Our target is a LexA repressor DNA-binding domain-containing protein from Streptomyces, possibly just one domain of it: MTDPQQRIARVIRELTDEAGYPPSIREIAGVVGLSASTIAYHLQAMEREGIVTHAPGRSRSYLVYM

Our starting design is an 80-residue minibinder: SPPPMKAKELLELAEKDPKGALRYAAQDFTEEVYDSFDDDELEEVMVKIMAVIREAIETGKDPEAARLAREFLAKVMASN

This is the structural model for those sequences.
């Protein structure tokens, strides 16, 4: 898992714990400090690697496997 | 600059003309375009565009499509 992926995974967990539901890509981007397109790219890579799961076509649907 | 393409228009373009969608993504995917999408649209668009990118690079059947796909990825990997 790359350094950006580690940061994204941590942010998803933290925001999900705080809100009670998963964050949007834009919320992740704002916290991590990367563009929305960069976050989307990493999330796609993380899904292919089995690090996250995702409901296609739905915002707030990325969850980290643990 | 031209008005941002709507999410449904871009998704239709990706289906009917993947190279045209890659060109738009590589050259015209500005922050204004991203801001025009709601969260559901943004996720759907990014999923579709990344699938088109992956196919273009992995198949290599259309060198221009592969070039455009790599151009988009280079911008994404370079942004902070």
């Amino acid at each position: 898992m790359t350094d950006p992926q580690q940061r994204i995974a941590r942010v998803i967990r933290e925001l999900t714990d705080e809100a009670g539901y998963p964050p949007s890509i834009r919320e992740i981007a704002g916290v991590v400090g990367l563009s929305a397109s960069t976050i989307a790219y990493h999330l796609q890579a993380m899904e292919r690697e089995g690090i996250v799961t995702h409901a296609p076509g739905r915002s707030r649907s990325y969850l980290v496997y643990m | 600059s031209p008005p941002p393409m709507k999410a449904k228009e871009l998704l239709e373009l990706a289906e009917k003309d993947p190279k045209g969608a890659l060109r738009y993504a590589a050259q015209d995917f500005t922050e204004e375009v991203y801001d025009s999408f709601d969260d559901d649209e943004l996720e759907e668009v990014m999923v579709k565009i990344m699938a088109v990118i992956r196919e273009a690079i992995e198949t290599g059947k259309d060198p221009e499509a592969a070039r455009l796909a790599r151009e988009f990825l280079a911008k994404v990997m370079a942004s902070n």

The site runs from the target's Ile25, Arg26 and Ser59 across a helical face bearing Ser37, Ala40, Tyr41 and Gln44. The binder covers it mainly with helices 4 and 5. Every complex here is modeled, so structures and outcomes alike are predictions, not measurements. Each variant faces the incumbent, our best design so far.

Would ordering D39Y with V76H give us a better binder? No, the prediction is a far worse one. The binder's Asp39 forms a salt bridge with target Arg26, while its Val76 nestles against target Ser37, Thr38 and Tyr41. Lost charge or added bulk could be responsible, but the variant cannot be placed reliably.

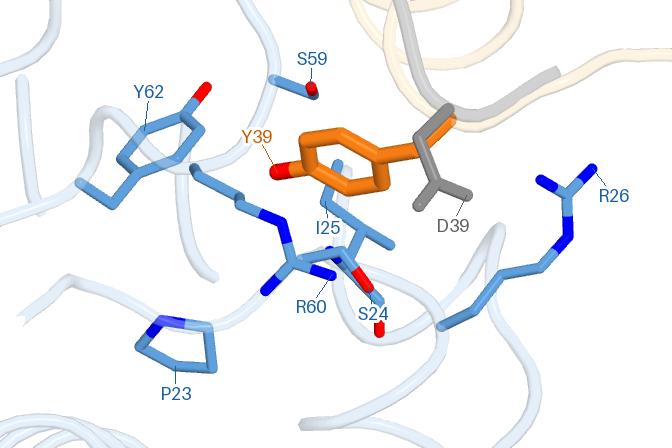
D39Y, overlaid on the earlier pose near target Ser24 and Arg26, with the old side chain gray, the new orange and target residues blue. The close-ups each come from a single predicted structure, whose polar contacts are dashed; the text goes by what most predictions agree on, which may be fewer bonds.

Should we consider D39H with L42R a downgrade? Yes, a steep predicted downgrade. The binding geometry is uncertain, but the binder gives up an acid and puts a positive charge where its Leu42 lay against target Ile25 and Arg26. Repulsion from that arginine is plausible.

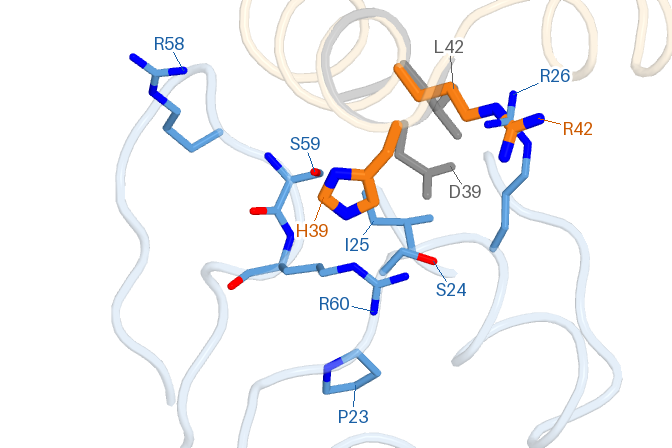
D39H and L42R, overlaid on the earlier pose near target Ile25 and Arg26.

Is M50F with M77F better, worse or a tie? Far better, by prediction, and both swaps carry forward. The binder's Phe50 keeps methionine's contacts with target Tyr41 and Gln44 and adds Ala40, while its Phe77 still meets target Tyr41. Binder Arg54 also gains a hydrogen bond to target Gln44, though binder Ser79 loses one to target Thr38. Rigid rings may suit the tyrosine better than flexible methionines, but we cannot credit either swap alone.

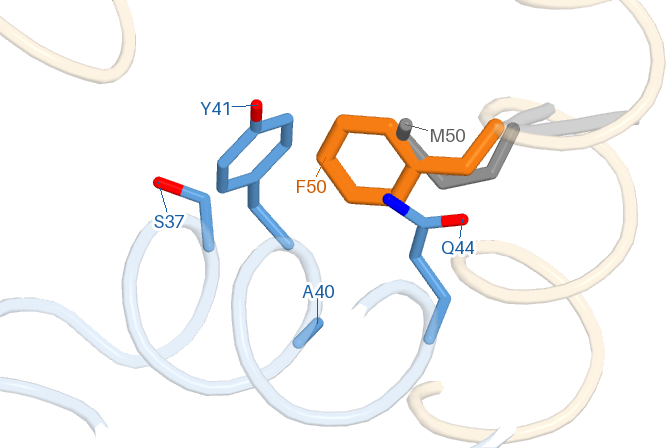
M50F beside target Ala40, Tyr41 and Gln44.

Would E43D improve on what we have now? Yes, we expect a far better binder, and it becomes the incumbent. On helix 4, Glu43 hydrogen-bonds to target His54 and the Ser59 backbone. The shorter Asp43 bonds instead to the backbones of target Ile25 and Arg60. Backbone amides are good partners for a carboxylate, and aspartate probably reaches these with less flexibility to surrender.

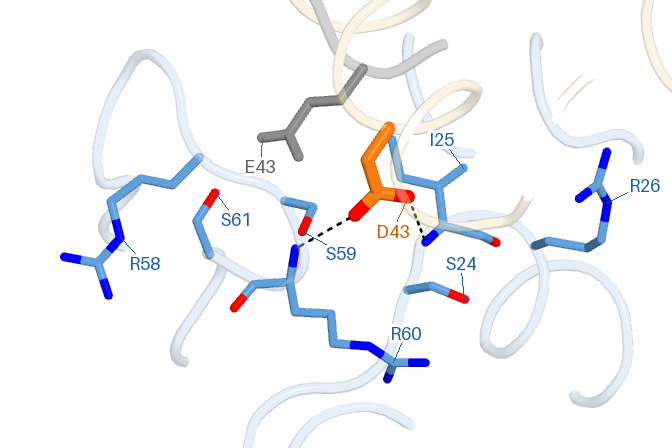
E43D among target Ser24, Ile25, Ser59 and Arg60.

Is L42I with E44D a step down? Yes, a large computed drop. In the incumbent, Leu42 rests on target Arg26, and Glu44 only grazes target Gly57. Both helix 4 swaps look conservative, yet each brings a residue less comfortable in a helix. Without a trustworthy pose, that explanation remains a guess.

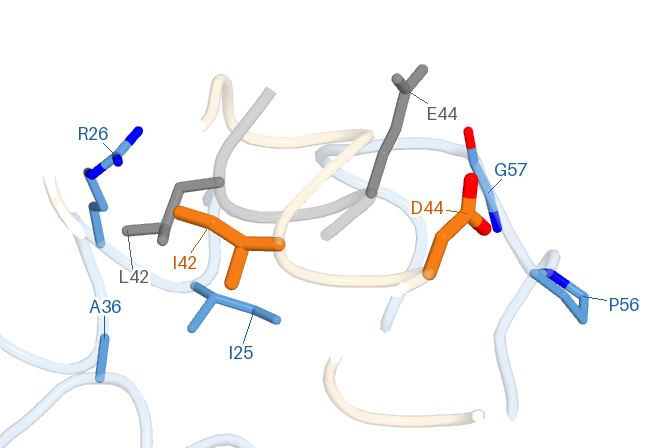
L42I and E44D near target Arg26 and Gly57.

How would you tag L73F: better, worse or tie? Far worse, as modeled. This helix 5 position leans on target Tyr41 with either side chain, and the small shifts around target Ser37 and Gln44 hardly explain the loss. Perhaps the ring fits poorly among its neighbors.

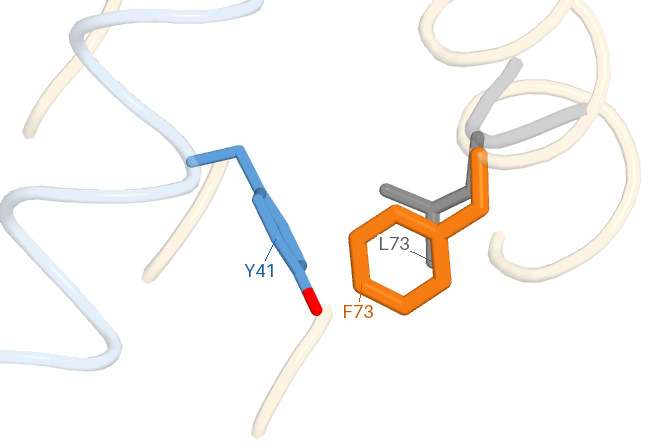
L73F beside target Tyr41.

Would ordering A51N buy us a better binder? No, the prediction is an equivalent one, so the incumbent stays. Ala51, on helix 4, just brushes target Gln44, whereas asparagine hydrogen-bonds to it. The new bond may merely replace bonds both groups could make with water.

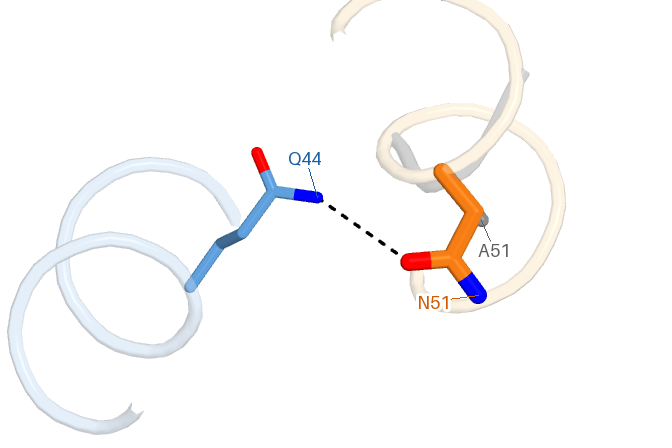
A51N beside target Gln44.

Does D39M with M46V count as a downgrade? Yes, a severe one is predicted, with no dependable pose. Methionine cannot replace binder Asp39's salt bridge to target Arg26, and valine may fall short of target Ser37 and Ala40, which binder Met46 covers. Either swap could be at fault.

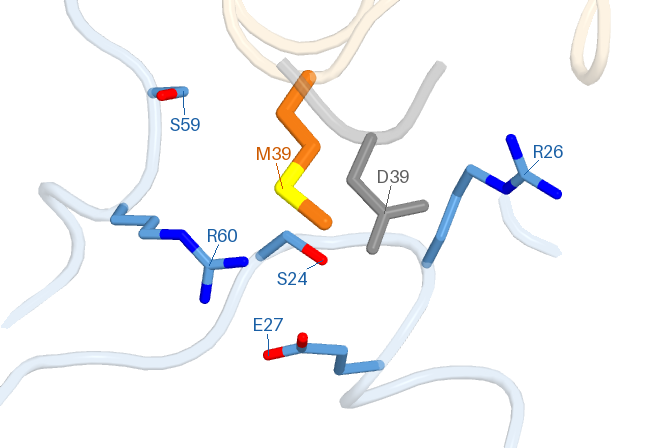
D39M near target Ser24, Arg26 and Glu27.

Where does F37D land: ahead, behind or level? Far behind, in the prediction. The binder's loop residue Phe37 hydrogen-bonds through its backbone to target Arg26, which aspartate scarcely reaches. An acid near an arginine sounds attractive, but the phenyl ring may be what holds that backbone in position.

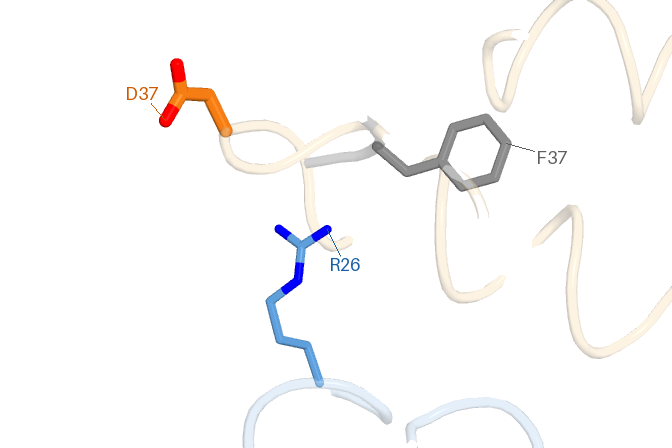
F37D near target Arg26, with the old binder overlaid on the new pose.

Would L73H give us a better binder? No, we expect a far worse one. Like leucine, the binder's histidine sits against target Tyr41, so the contacts offer no explanation. With phenylalanine also losing here, we can infer a preference for leucine's nonpolar, nonaromatic shape.

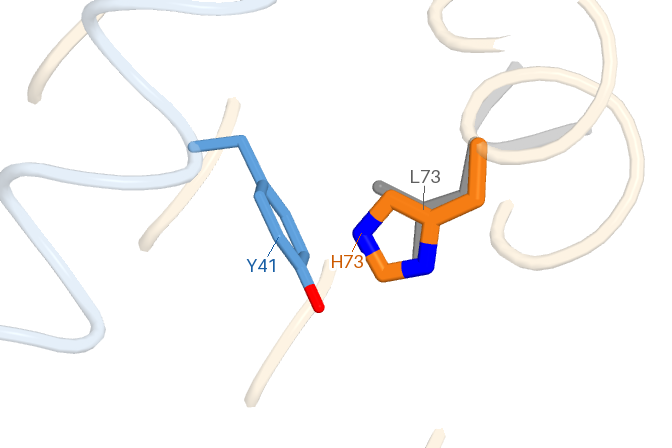
L73H beside target Tyr41.

Should we call D35S a downgrade? No, it is predicted to be essentially a lateral move, and we keep Asp35. Either side chain at this helix 3 position only skims target Arg26, suggesting that this charge contributes little.

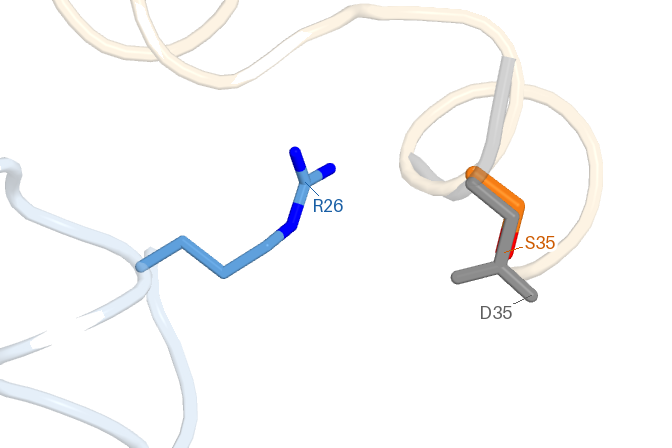
D35S near target Arg26.

Does M46L win, lose or tie? It is a predicted win, and the new incumbent. The binder's Leu46 retains methionine's contacts with target Ser37 and Ala40 and adds Ile25 and Ala36, so its branched tip seems to fill this largely nonpolar patch more fully. Elsewhere, binder Asp40 gains a salt bridge to target Arg60.

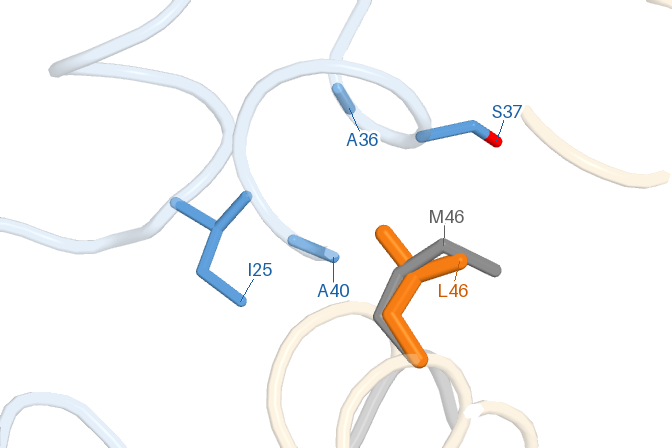
M46L among target Ile25, Ala36, Ser37 and Ala40.

Would L46F be worth ordering? No, it is computed to bind far worse. The binder's Phe46 still touches target Ala36, Ser37 and Ala40 but misses Ile25, and its Tyr34 loses a hydrogen bond to target Ser37. The ring is probably too bulky to settle where leucine does.

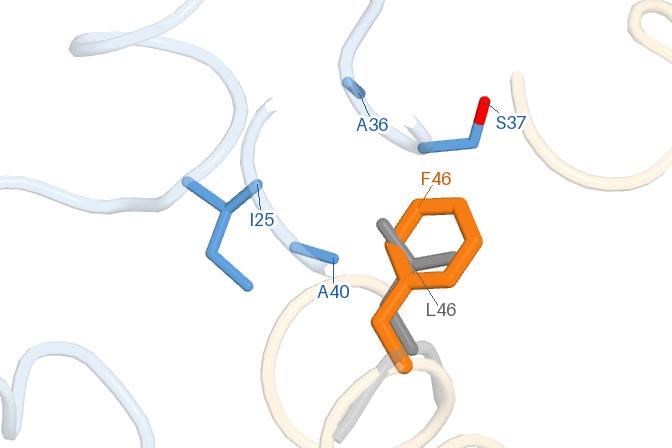
L46F among target Ile25, Ala36, Ser37 and Ala40.

Is L42E with V76Y a downgrade from the incumbent? Yes, a large one by prediction. Binder Leu42 offers target Arg26 a nonpolar surface, and binder Val76 fits against target Ser37 and Thr38. Glutamate may sacrifice the former contact and tyrosine crowd the latter, though the modeled arrangement is too uncertain to tell.

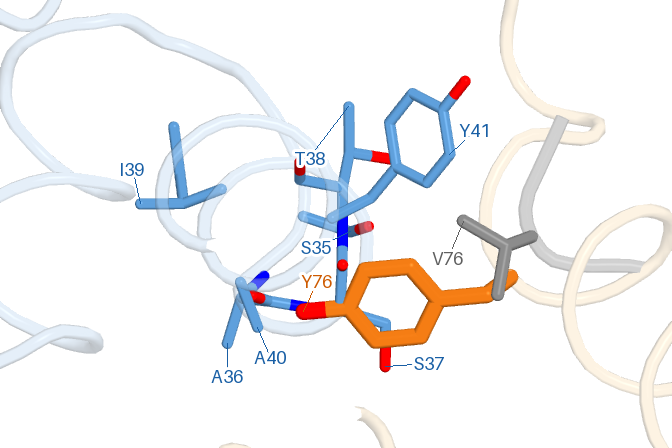
V76Y, overlaid on the earlier pose near target Ser37 and Thr38.

Which describes Y34I with F50M: better, worse or tie? A predicted tie, so the incumbent stands. The binder's Ile34 loses tyrosine's hydrogen bond to target Ser37 but keeps the backbone bond to target Arg26. Its Met50 covers target Ala40 and Tyr41 as phenylalanine does, and adds Ser37. Neither ring appears essential, although the swaps could offset each other.

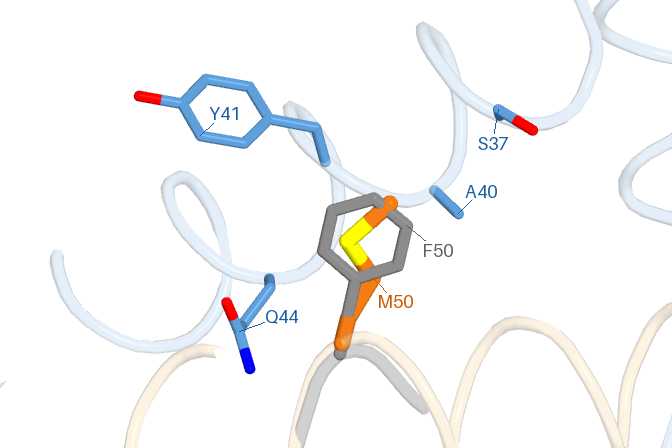
F50M beside target Ser37, Ala40, Tyr41 and Gln44.

Would Y34F with V76Q leave us with a better binder? No, a far worse one is expected. Binder Phe34 cannot hydrogen-bond to target Ser37, while binder Gln76 does so but gives up valine's contact with target Thr38. The binder's Leu73 and Asn80 also lose their holds on target Tyr41 and Ser35, respectively. Since the previous variant tolerates losing the hydroxyl, suspicion falls on V76Q, though it is not tested alone.

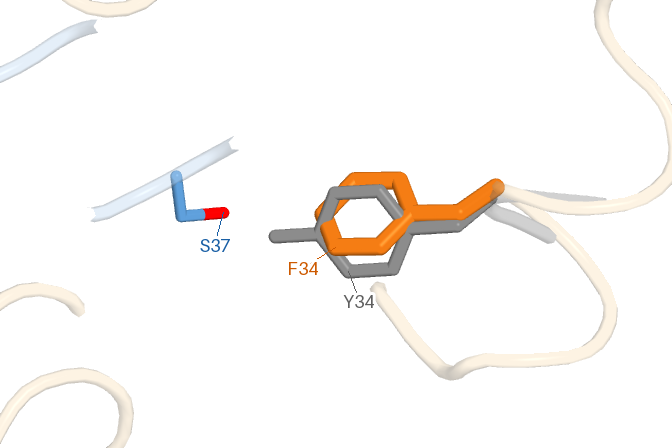
Y34F beside target Ser37.

The overall best design carries E43D, M46L, M50F and M77F, and is predicted to bind far better than the start: SPPPMKAKELLELAEKDPKGALRYAAQDFTEEVYDSFDDDELDEVLVKIFAVIREAIETGKDPEAARLAREFLAKVFASN

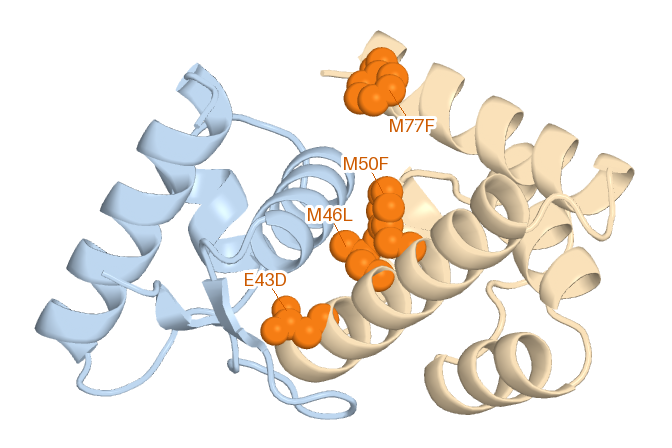
The final complex, with the target pale blue, the binder pale orange and side chains changed from the start as orange spheres.

So what does this target want? Around its Ile25, Arg26 and Arg60, the predictions favor short acids on the binder: Asp43 for backbone hydrogen bonds, with Asp39 and Asp40 supplying salt bridges. Along the target's helical face, they favor fitted nonpolar side chains: binder Leu46 against target Ile25 and Ala40, and binder Leu73, Phe77 and Phe50 around target Tyr41, though methionine may serve at 50.

They also favor keeping the binder's Phe37, Asp39, Leu42 and Val76, although the last three are only ever changed in paired swaps. They argue against rings at binder positions 46 and 73, an acid at 37 and, less certainly, charge at 42 or bulk at 76. An extra hydrogen bond at the edge of the interface, as at binder position 51, need not bring any predicted gain.